# A nanobody against a bacterial RelE/StbE toxin

The starting nanobody met its target, an mRNA interferase toxin of the RelE/StbE family, with two loops. CDR2 lay against an acidic helix, where the binder's Arg52 formed salt bridges with target Asp11, Asp12 and Asp15. CDR3 reached the strand around target Thr85 and the loop from Arg91 to Glu99. All structures and outcomes here were computed, not measured, with binding judged by scoring the predicted interfaces.

Target: MKLKINPQVYDDLVDIKASIAEDSPEQAVKVVAKILSDMERLVDFPESGNKLSNKIRFEVKYRYIITYSYASVYYVEDDSVIVTTVLHLARDFSAIKFED

Starting nanobody: QVQLVESGGGLVQAGGSLRLSCAASGRTSSIVRMGWFRQAPGKEREFVAAIRWRSGSTYYADSVKGRFTISRDNAKNTVYLQMNSLKPEDTAVYYCAASNLPGGFLTSEEEYAYWGQGTQVTVSS

In silico complex, binder last:
């Protein structure tokens, strides 16, 4: 099983780090490191994330894992775990329109 | 609260150029991303372009790649859309939008909490 990280995820992490660093640069580093570490574990446990379809009116292929106040959104395709975005949990998942 | 004001719309002949501006005011330190959407008469609003405030990474709809360029001036809290090689199909009201939450699907209008009033762009043949 391979981990593939969509390039936009790195920009998401920069934004997350900057947001936390306004209050605590040390916590920003810890949160980003933990997010990345939790993504790495998906290679061994690709179906461990919650189904996003359990959170919205209807079905998508996505799963997510929670790290602090953030969700790493991913799906499994062939022999790969593909991480699509990391987003803040303050938003309403039922309002999000996902793209393939 | 963040307020967005677009400017620079107008009438232009096909093949011409326009530059749109969107000035942000209010709690602008919370902005993580800004973008442009457009709505032609009788159509749904569609994504045009987005830029990340900190990294400067840019994203474009396929229909505008190579013709439009989004840019930012963080000191002025302003984003720009340079529109070149304009076509009649580009005629629309162009809306500036901003997001204050990291991540998400950048082409989805639901990811943007703040919206401008829109500026009309009309491309004549």
């Amino acid at each position: 099983m391979k981990l593939k990280i969509n390039p936009q995820v790195y920009d998401d992490l920069v934004d997350i780090k900057a947001s936390i660093a306004e209050d605590s640069p040390e916590q920003a580093v810890k949160v980003v490191a933990k997010i990345l570490s939790d993504m790495e574990r998906l290679v061994d446990f690709p179906e461990s994330g919650n189904k996003l379809s359990n959170k919205i009116r209807f079905e998508v292929k996505y799963r997510y894992i929670i790290t602090y106040s953030y969700a790493s959104v991913y799906y499994v395709e062939d022999d790969s775990v593909i991480v699509t975005t990391v987003l803040h949990l303050a938003r309403d998942f039922s309002a999000i329109k996902f793209e393939d | 609260q963040v307020q967005l004001v677009e400017s620079g719309g107008g009438l232009v002949q096909a093949g011409g150029s326009l530059r749109l501006s969107c000035a942000a005011s209010g709690r602008t330190s919370s902005i993580v991303r800004m973008g442009w959407f457009r709505q032609a008469p009788g159509k749904e609003r569609e994504f045009v372009a987005a830029i990340r405030w900190r990294s400067g990474s840019t994203y474009y709809a396929d229909s505008v790649k190579g013709r439009f360029t989004i840019s930012r001036d963080n000191a002025k809290n302003t984003v720009y859309l340079q529109m070149n090689s304009l076509k009649p199909e580009d005629t629309a009201v162009y809306y500036c939008a901003a997001s204050n939450l990291p991540g998400g699907f950048l082409t989805s209008e639901e990811e943007y909490a703040y919206w401008g009033q829109g500026t009309q762009v009309t491309v004549s043949s």

Numbering runs sequentially along each chain and follows no antibody scheme.

## Threonine 107 to histidine

With histidine at this CDR3 position, computed binding went up. Threonine had hydrogen-bonded to target Glu99, which histidine only grazed, and several contacts elsewhere disappeared. The contacts did not explain the gain. This variant became the working design.

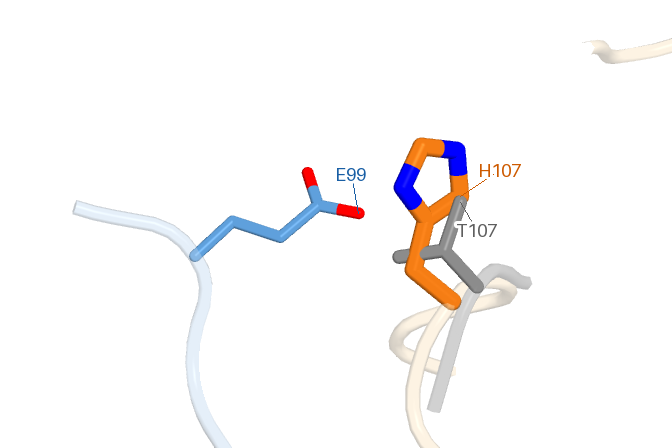
Threonine 107 to histidine near target Glu99, with the old side chain gray, the new one orange and target residues blue. Only one of the repeated predictions is pictured each time, with dashes for its possible hydrogen bonds; only those that persist from model to model count as bonds in the text.

## Serine 29 to aspartate, serine 57 to aspartate, leucine 106 to glutamine

These replacements, one in each CDR, together ranked far lower and were discarded. Asp29 approached target Glu22, and Asp57 faced target Asp11, formerly the serine's hydrogen-bond partner. Gln106 lost most of leucine's packing on target Gln8. Repulsion between carboxylates was a plausible cause, though no replacement was isolated.

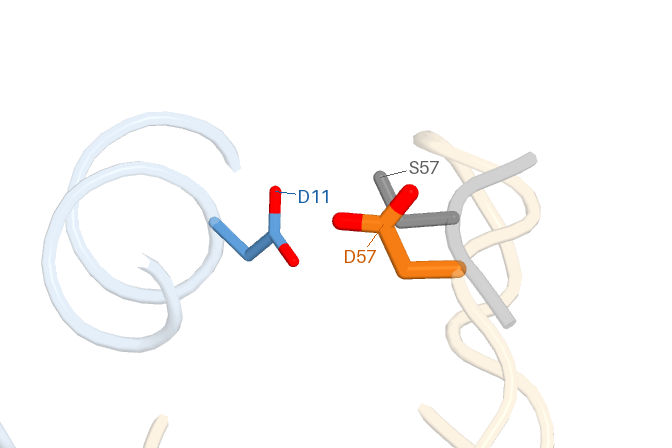
Serine 57 to aspartate beside target Asp11.

## Serine 57 to threonine

Threonine at this CDR2 site left the ranking essentially unchanged. It preserved the hydrogen bond to target Asp11, as its hydroxyl would allow, and added packing without evident benefit. The working design kept serine.

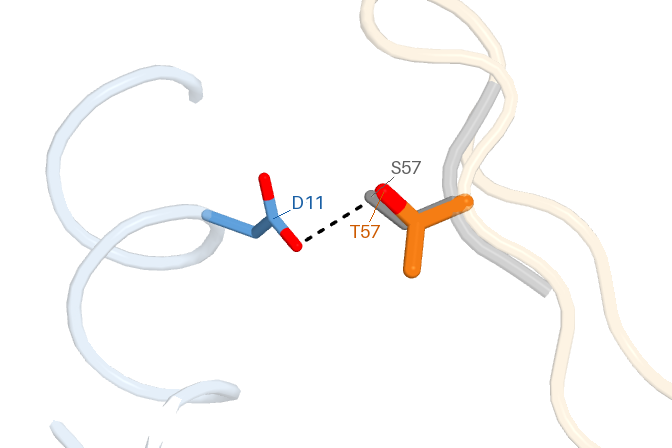
Serine 57 to threonine beside target Asp11.

## Arginine 54 to tyrosine, phenylalanine 105 to tyrosine, serine 108 to glutamine

The predicted effect of this combination was positive, and all three replacements entered the working design. In CDR2, Tyr54 packed on target Ala18 as arginine had. In CDR3, Tyr105 gave up phenylalanine's contacts with target Tyr62 and Val73 but hydrogen-bonded to the backbone of Glu99. The longer Gln108 kept serine's bond to the target's Lys97 backbone and added one to Glu99. These new polar contacts may have helped, but the credit could not be divided.

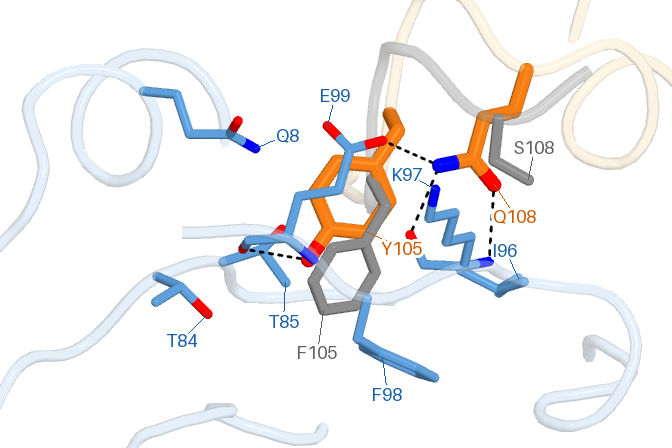
Phenylalanine 105 to tyrosine and serine 108 to glutamine near target Thr85, Ile96, Lys97, Phe98 and Glu99.

## Glycine 104 to phenylalanine

Phenylalanine here in CDR3 was far inferior by the score and was dropped. The glycine backbone had hydrogen-bonded to target Gln8 and Thr85, whereas the variant could not be placed reliably on the target. Such a close approach probably left no room for a ring.

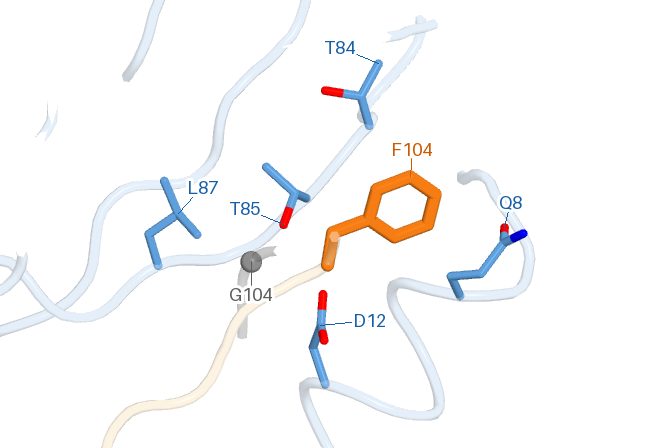
Glycine 104 to phenylalanine near target Gln8, Asp12, Thr84, Thr85 and Leu87.

## Tyrosine 105 to tryptophan

Computed binding held level with tryptophan, and tyrosine stayed. The larger ring reached target Val73 and Leu87 but lost the hydrogen bond to the Glu99 backbone. Added nonpolar packing may have offset the polar loss.

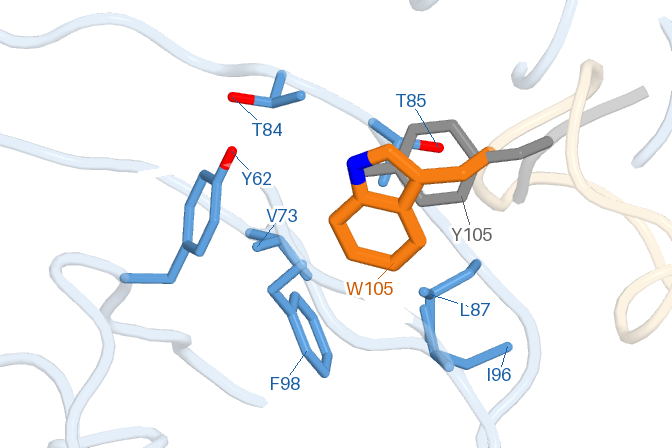
Tyrosine 105 to tryptophan among target Val73, Thr85, Leu87, Ile96 and Phe98.

## Proline 102 to phenylalanine

This CDR3 replacement ranked lower and was not kept. Phenylalanine still packed on target Asp15 and Ile16 and also reached Ser19, but the backbone hydrogen bond with target His88 vanished. The neighboring binder residue, Leu101, lost contacts too, suggesting that the bulky ring displaced the loop.

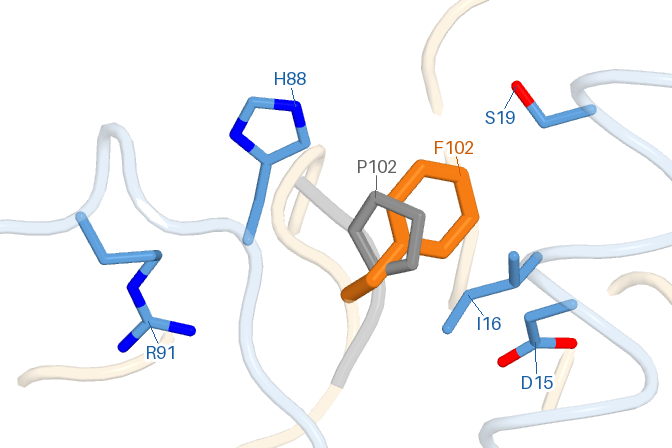
Proline 102 to phenylalanine near target Asp15, Ile16, Ser19, His88 and Arg91.

## Serine 29 to isoleucine, arginine 52 to lysine, glycine 104 to tyrosine

The predicted effect of these replacements was strongly negative, and none was retained. Ser29 had only brushed target Glu22, Arg52 had paired with Asp12 and Asp15, and Gly104 had bonded to Gln8 and Thr85. No dependable binding arrangement emerged afterward. Given the earlier phenylalanine result, the ring at 104 was the likeliest cause.

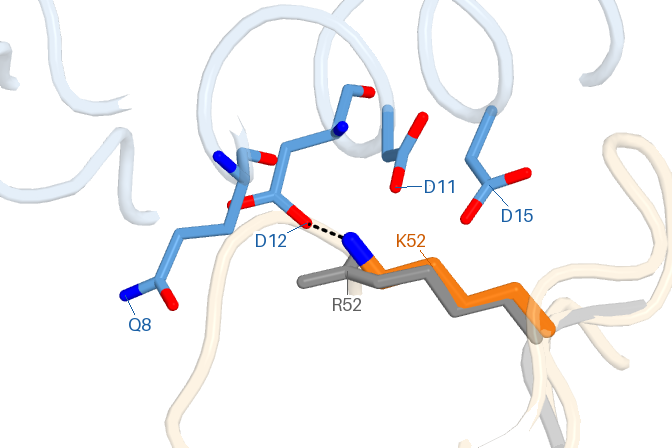
Arginine 52 to lysine near target Gln8, Asp11, Asp12 and Asp15.

## Serine 29 to aspartate, serine 57 to leucine, tyrosine 105 to leucine

Computed binding fell sharply with this set, so the working design stood. Asp29 made no lasting contact, and Leu57 packed on target Asp11 without serine's hydrogen bond. Of tyrosine's packing partners on the target, Leu105 retained only Ile96. Losing either the hydroxyl at 57 or the broad ring at 105 could have mattered.

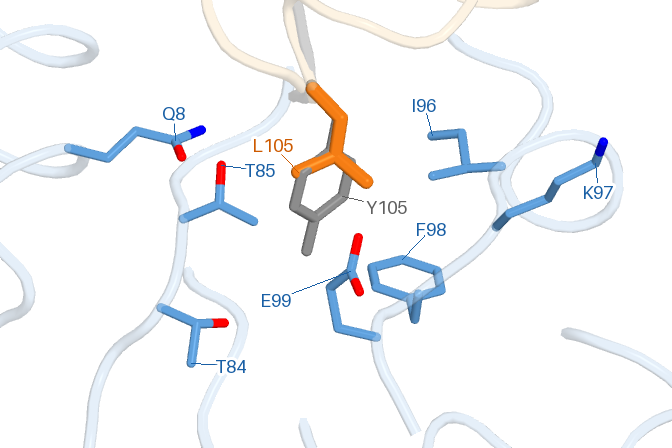
Tyrosine 105 to leucine near target Thr85, Ile96, Phe98 and Glu99.

## Tyrosine 54 to phenylalanine, proline 102 to isoleucine, tyrosine 105 to tryptophan

Together these ranked about level with the working design and were not adopted. Phe54 still packed on target Ala18, and Trp105 added contact with Tyr62 while losing the bond to Glu99. Ile102 kept proline's packing on target Asp15 and Ile16 but not its bond with His88. That bond therefore seemed dispensable, at least in this combination.

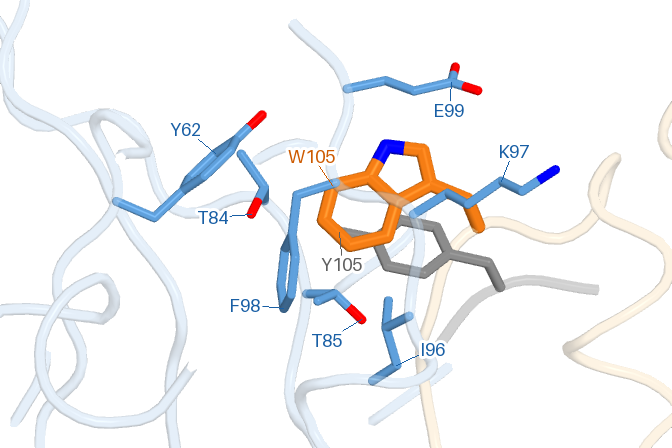
Tyrosine 105 to tryptophan near target Tyr62, Thr85, Ile96, Phe98 and Glu99.

## Arginine 52 to proline

Proline in this CDR2 position was superior by the score and joined the working design. It surrendered arginine's salt bridges to target Asp12 and Asp15 while still packing on Asp11. Meanwhile, binder Tyr54, Tyr59 and Pro102 gained packing on target Asp15, Asp11 and Asp12, respectively. The compact ring may have let both loops settle closer to the helix.

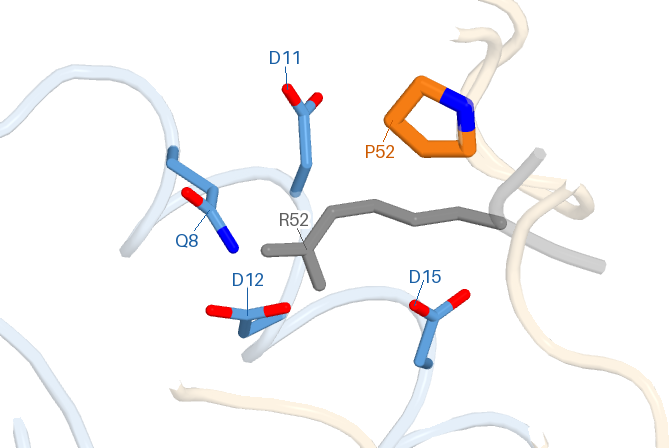
Arginine 52 to proline near target Gln8, Asp11, Asp12 and Asp15.

## Tyrosine 59 to phenylalanine

With phenylalanine at this CDR2 site, computed binding went down steeply, and tyrosine was retained. The ring packed on target Gln8 and Asp11 but could no longer hydrogen-bond to Asp11. Since only a hydroxyl had been removed, that bond appeared important.

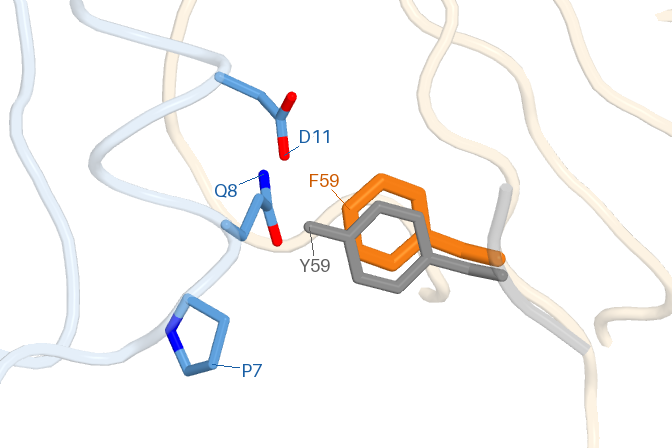
Tyrosine 59 to phenylalanine near target Pro7, Gln8 and Asp11.

## Tyrosine 59 to leucine

Leucine at the same site ranked far lower and was set aside. Lacking both ring and hydroxyl, it kept no stable contact with the target. Binder Pro52 and Ser55 also lost contacts with target Asp11, consistent with Tyr59 helping to hold CDR2 in place.

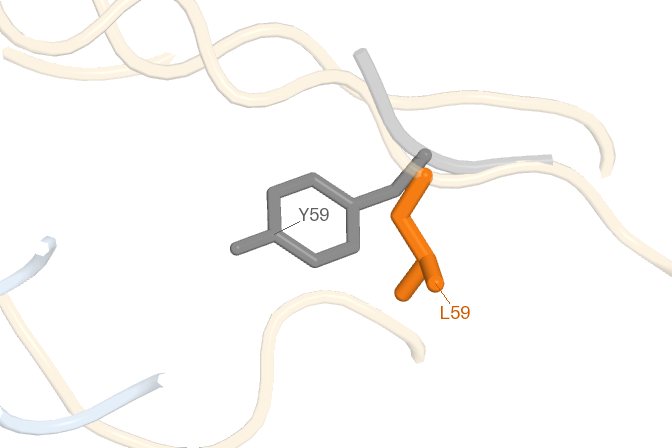
Tyrosine 59 to leucine, with the old binder laid onto the new pose and no target residue close enough to draw.

## Leucine 101 to arginine

The predicted effect of this CDR3 replacement was neutral, and leucine remained. Arginine packed on target Arg91 as leucine had, although it brought like charges together. Its long, flexible chain may have preserved the packing while limiting repulsion.

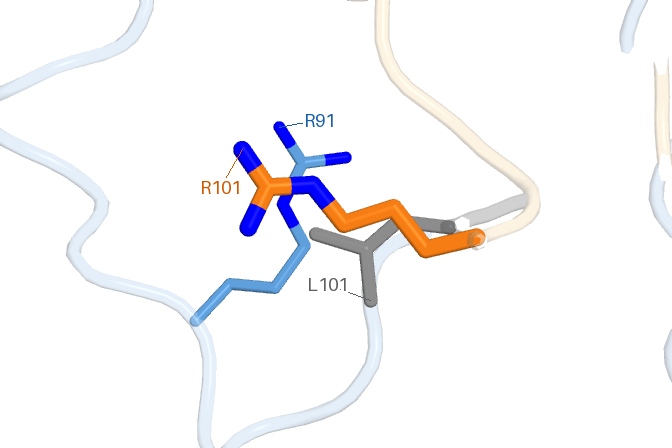
Leucine 101 to arginine beside target Arg91.

## Glycine 103 to serine

Serine at this CDR3 position was much inferior by the score and was not carried forward. Glycine's backbone bond to target Asp12 gave way to packing on Asp12 and Ile16 and bonds to Val86 and Arg91. However, binder Val32, Pro52 and Ser55 lost contacts with the helix. Even a small side chain apparently shifted the fit.

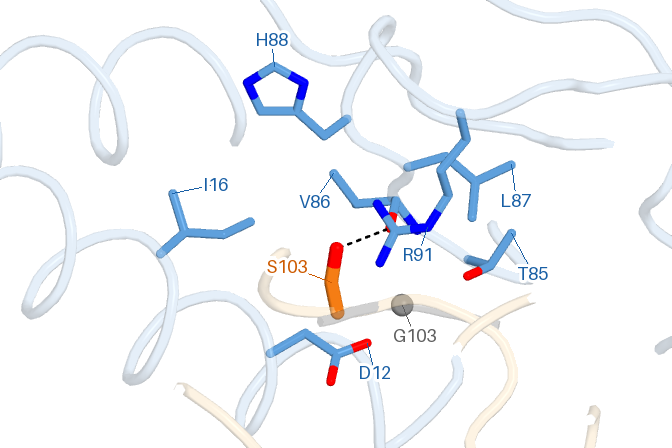
Glycine 103 to serine near target Asp12, Ile16, Val86 and Arg91.

## Leucine 106 to alanine

Computed binding went down with alanine, so leucine was kept. The backbone hydrogen bond from this CDR3 residue to target Gln8 survived, but the side-chain packing did not. A methyl group was probably too short to cover Gln8.

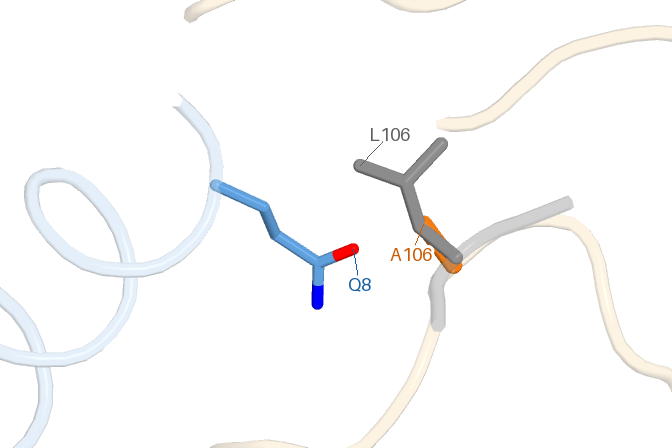
Leucine 106 to alanine beside target Gln8.

## The final design

The best design carried Pro52, Tyr54, Tyr105, His107 and Gln108. It ranked far higher than the start, and its interface was predicted with confidence.

Final nanobody: QVQLVESGGGLVQAGGSLRLSCAASGRTSSIVRMGWFRQAPGKEREFVAAIPWYSGSTYYADSVKGRFTISRDNAKNTVYLQMNSLKPEDTAVYYCAASNLPGGYLHQEEEYAYWGQGTQVTVSS

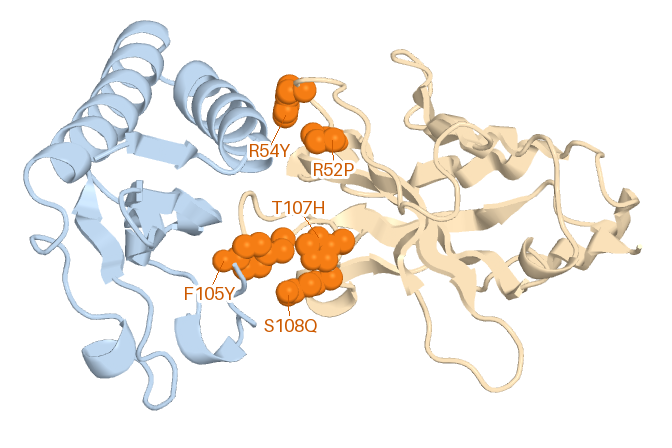
The final complex, with the target pale blue, the binder pale orange and side chains differing from the start as orange spheres.

## What the target wants

On the acidic helix, the predictions favored hydroxyls around target Asp11, supplied by binder Ser55, Ser57 and especially Tyr59. Threonine also served at 57, and proline was preferred at 52 despite arginine's salt bridges.

In CDR3, they favored glycines at 103 and 104, whose backbones bonded to target Asp12, Gln8 and Thr85, followed by an aromatic ring at 105 against Thr85 and Phe98, and leucine at 106 against Gln8. Polar His107 and Gln108 engaged target Glu99 and Lys97, while binder Glu111 paired with target Arg91.

The predictions argued against adding side chains at either glycine, removing the Tyr59 hydroxyl, placing phenylalanine at 102 or shortening Leu106. Less certainly, because these changes came only in combinations, they also disfavored acidic groups facing the helix and the loss of the ring at 105.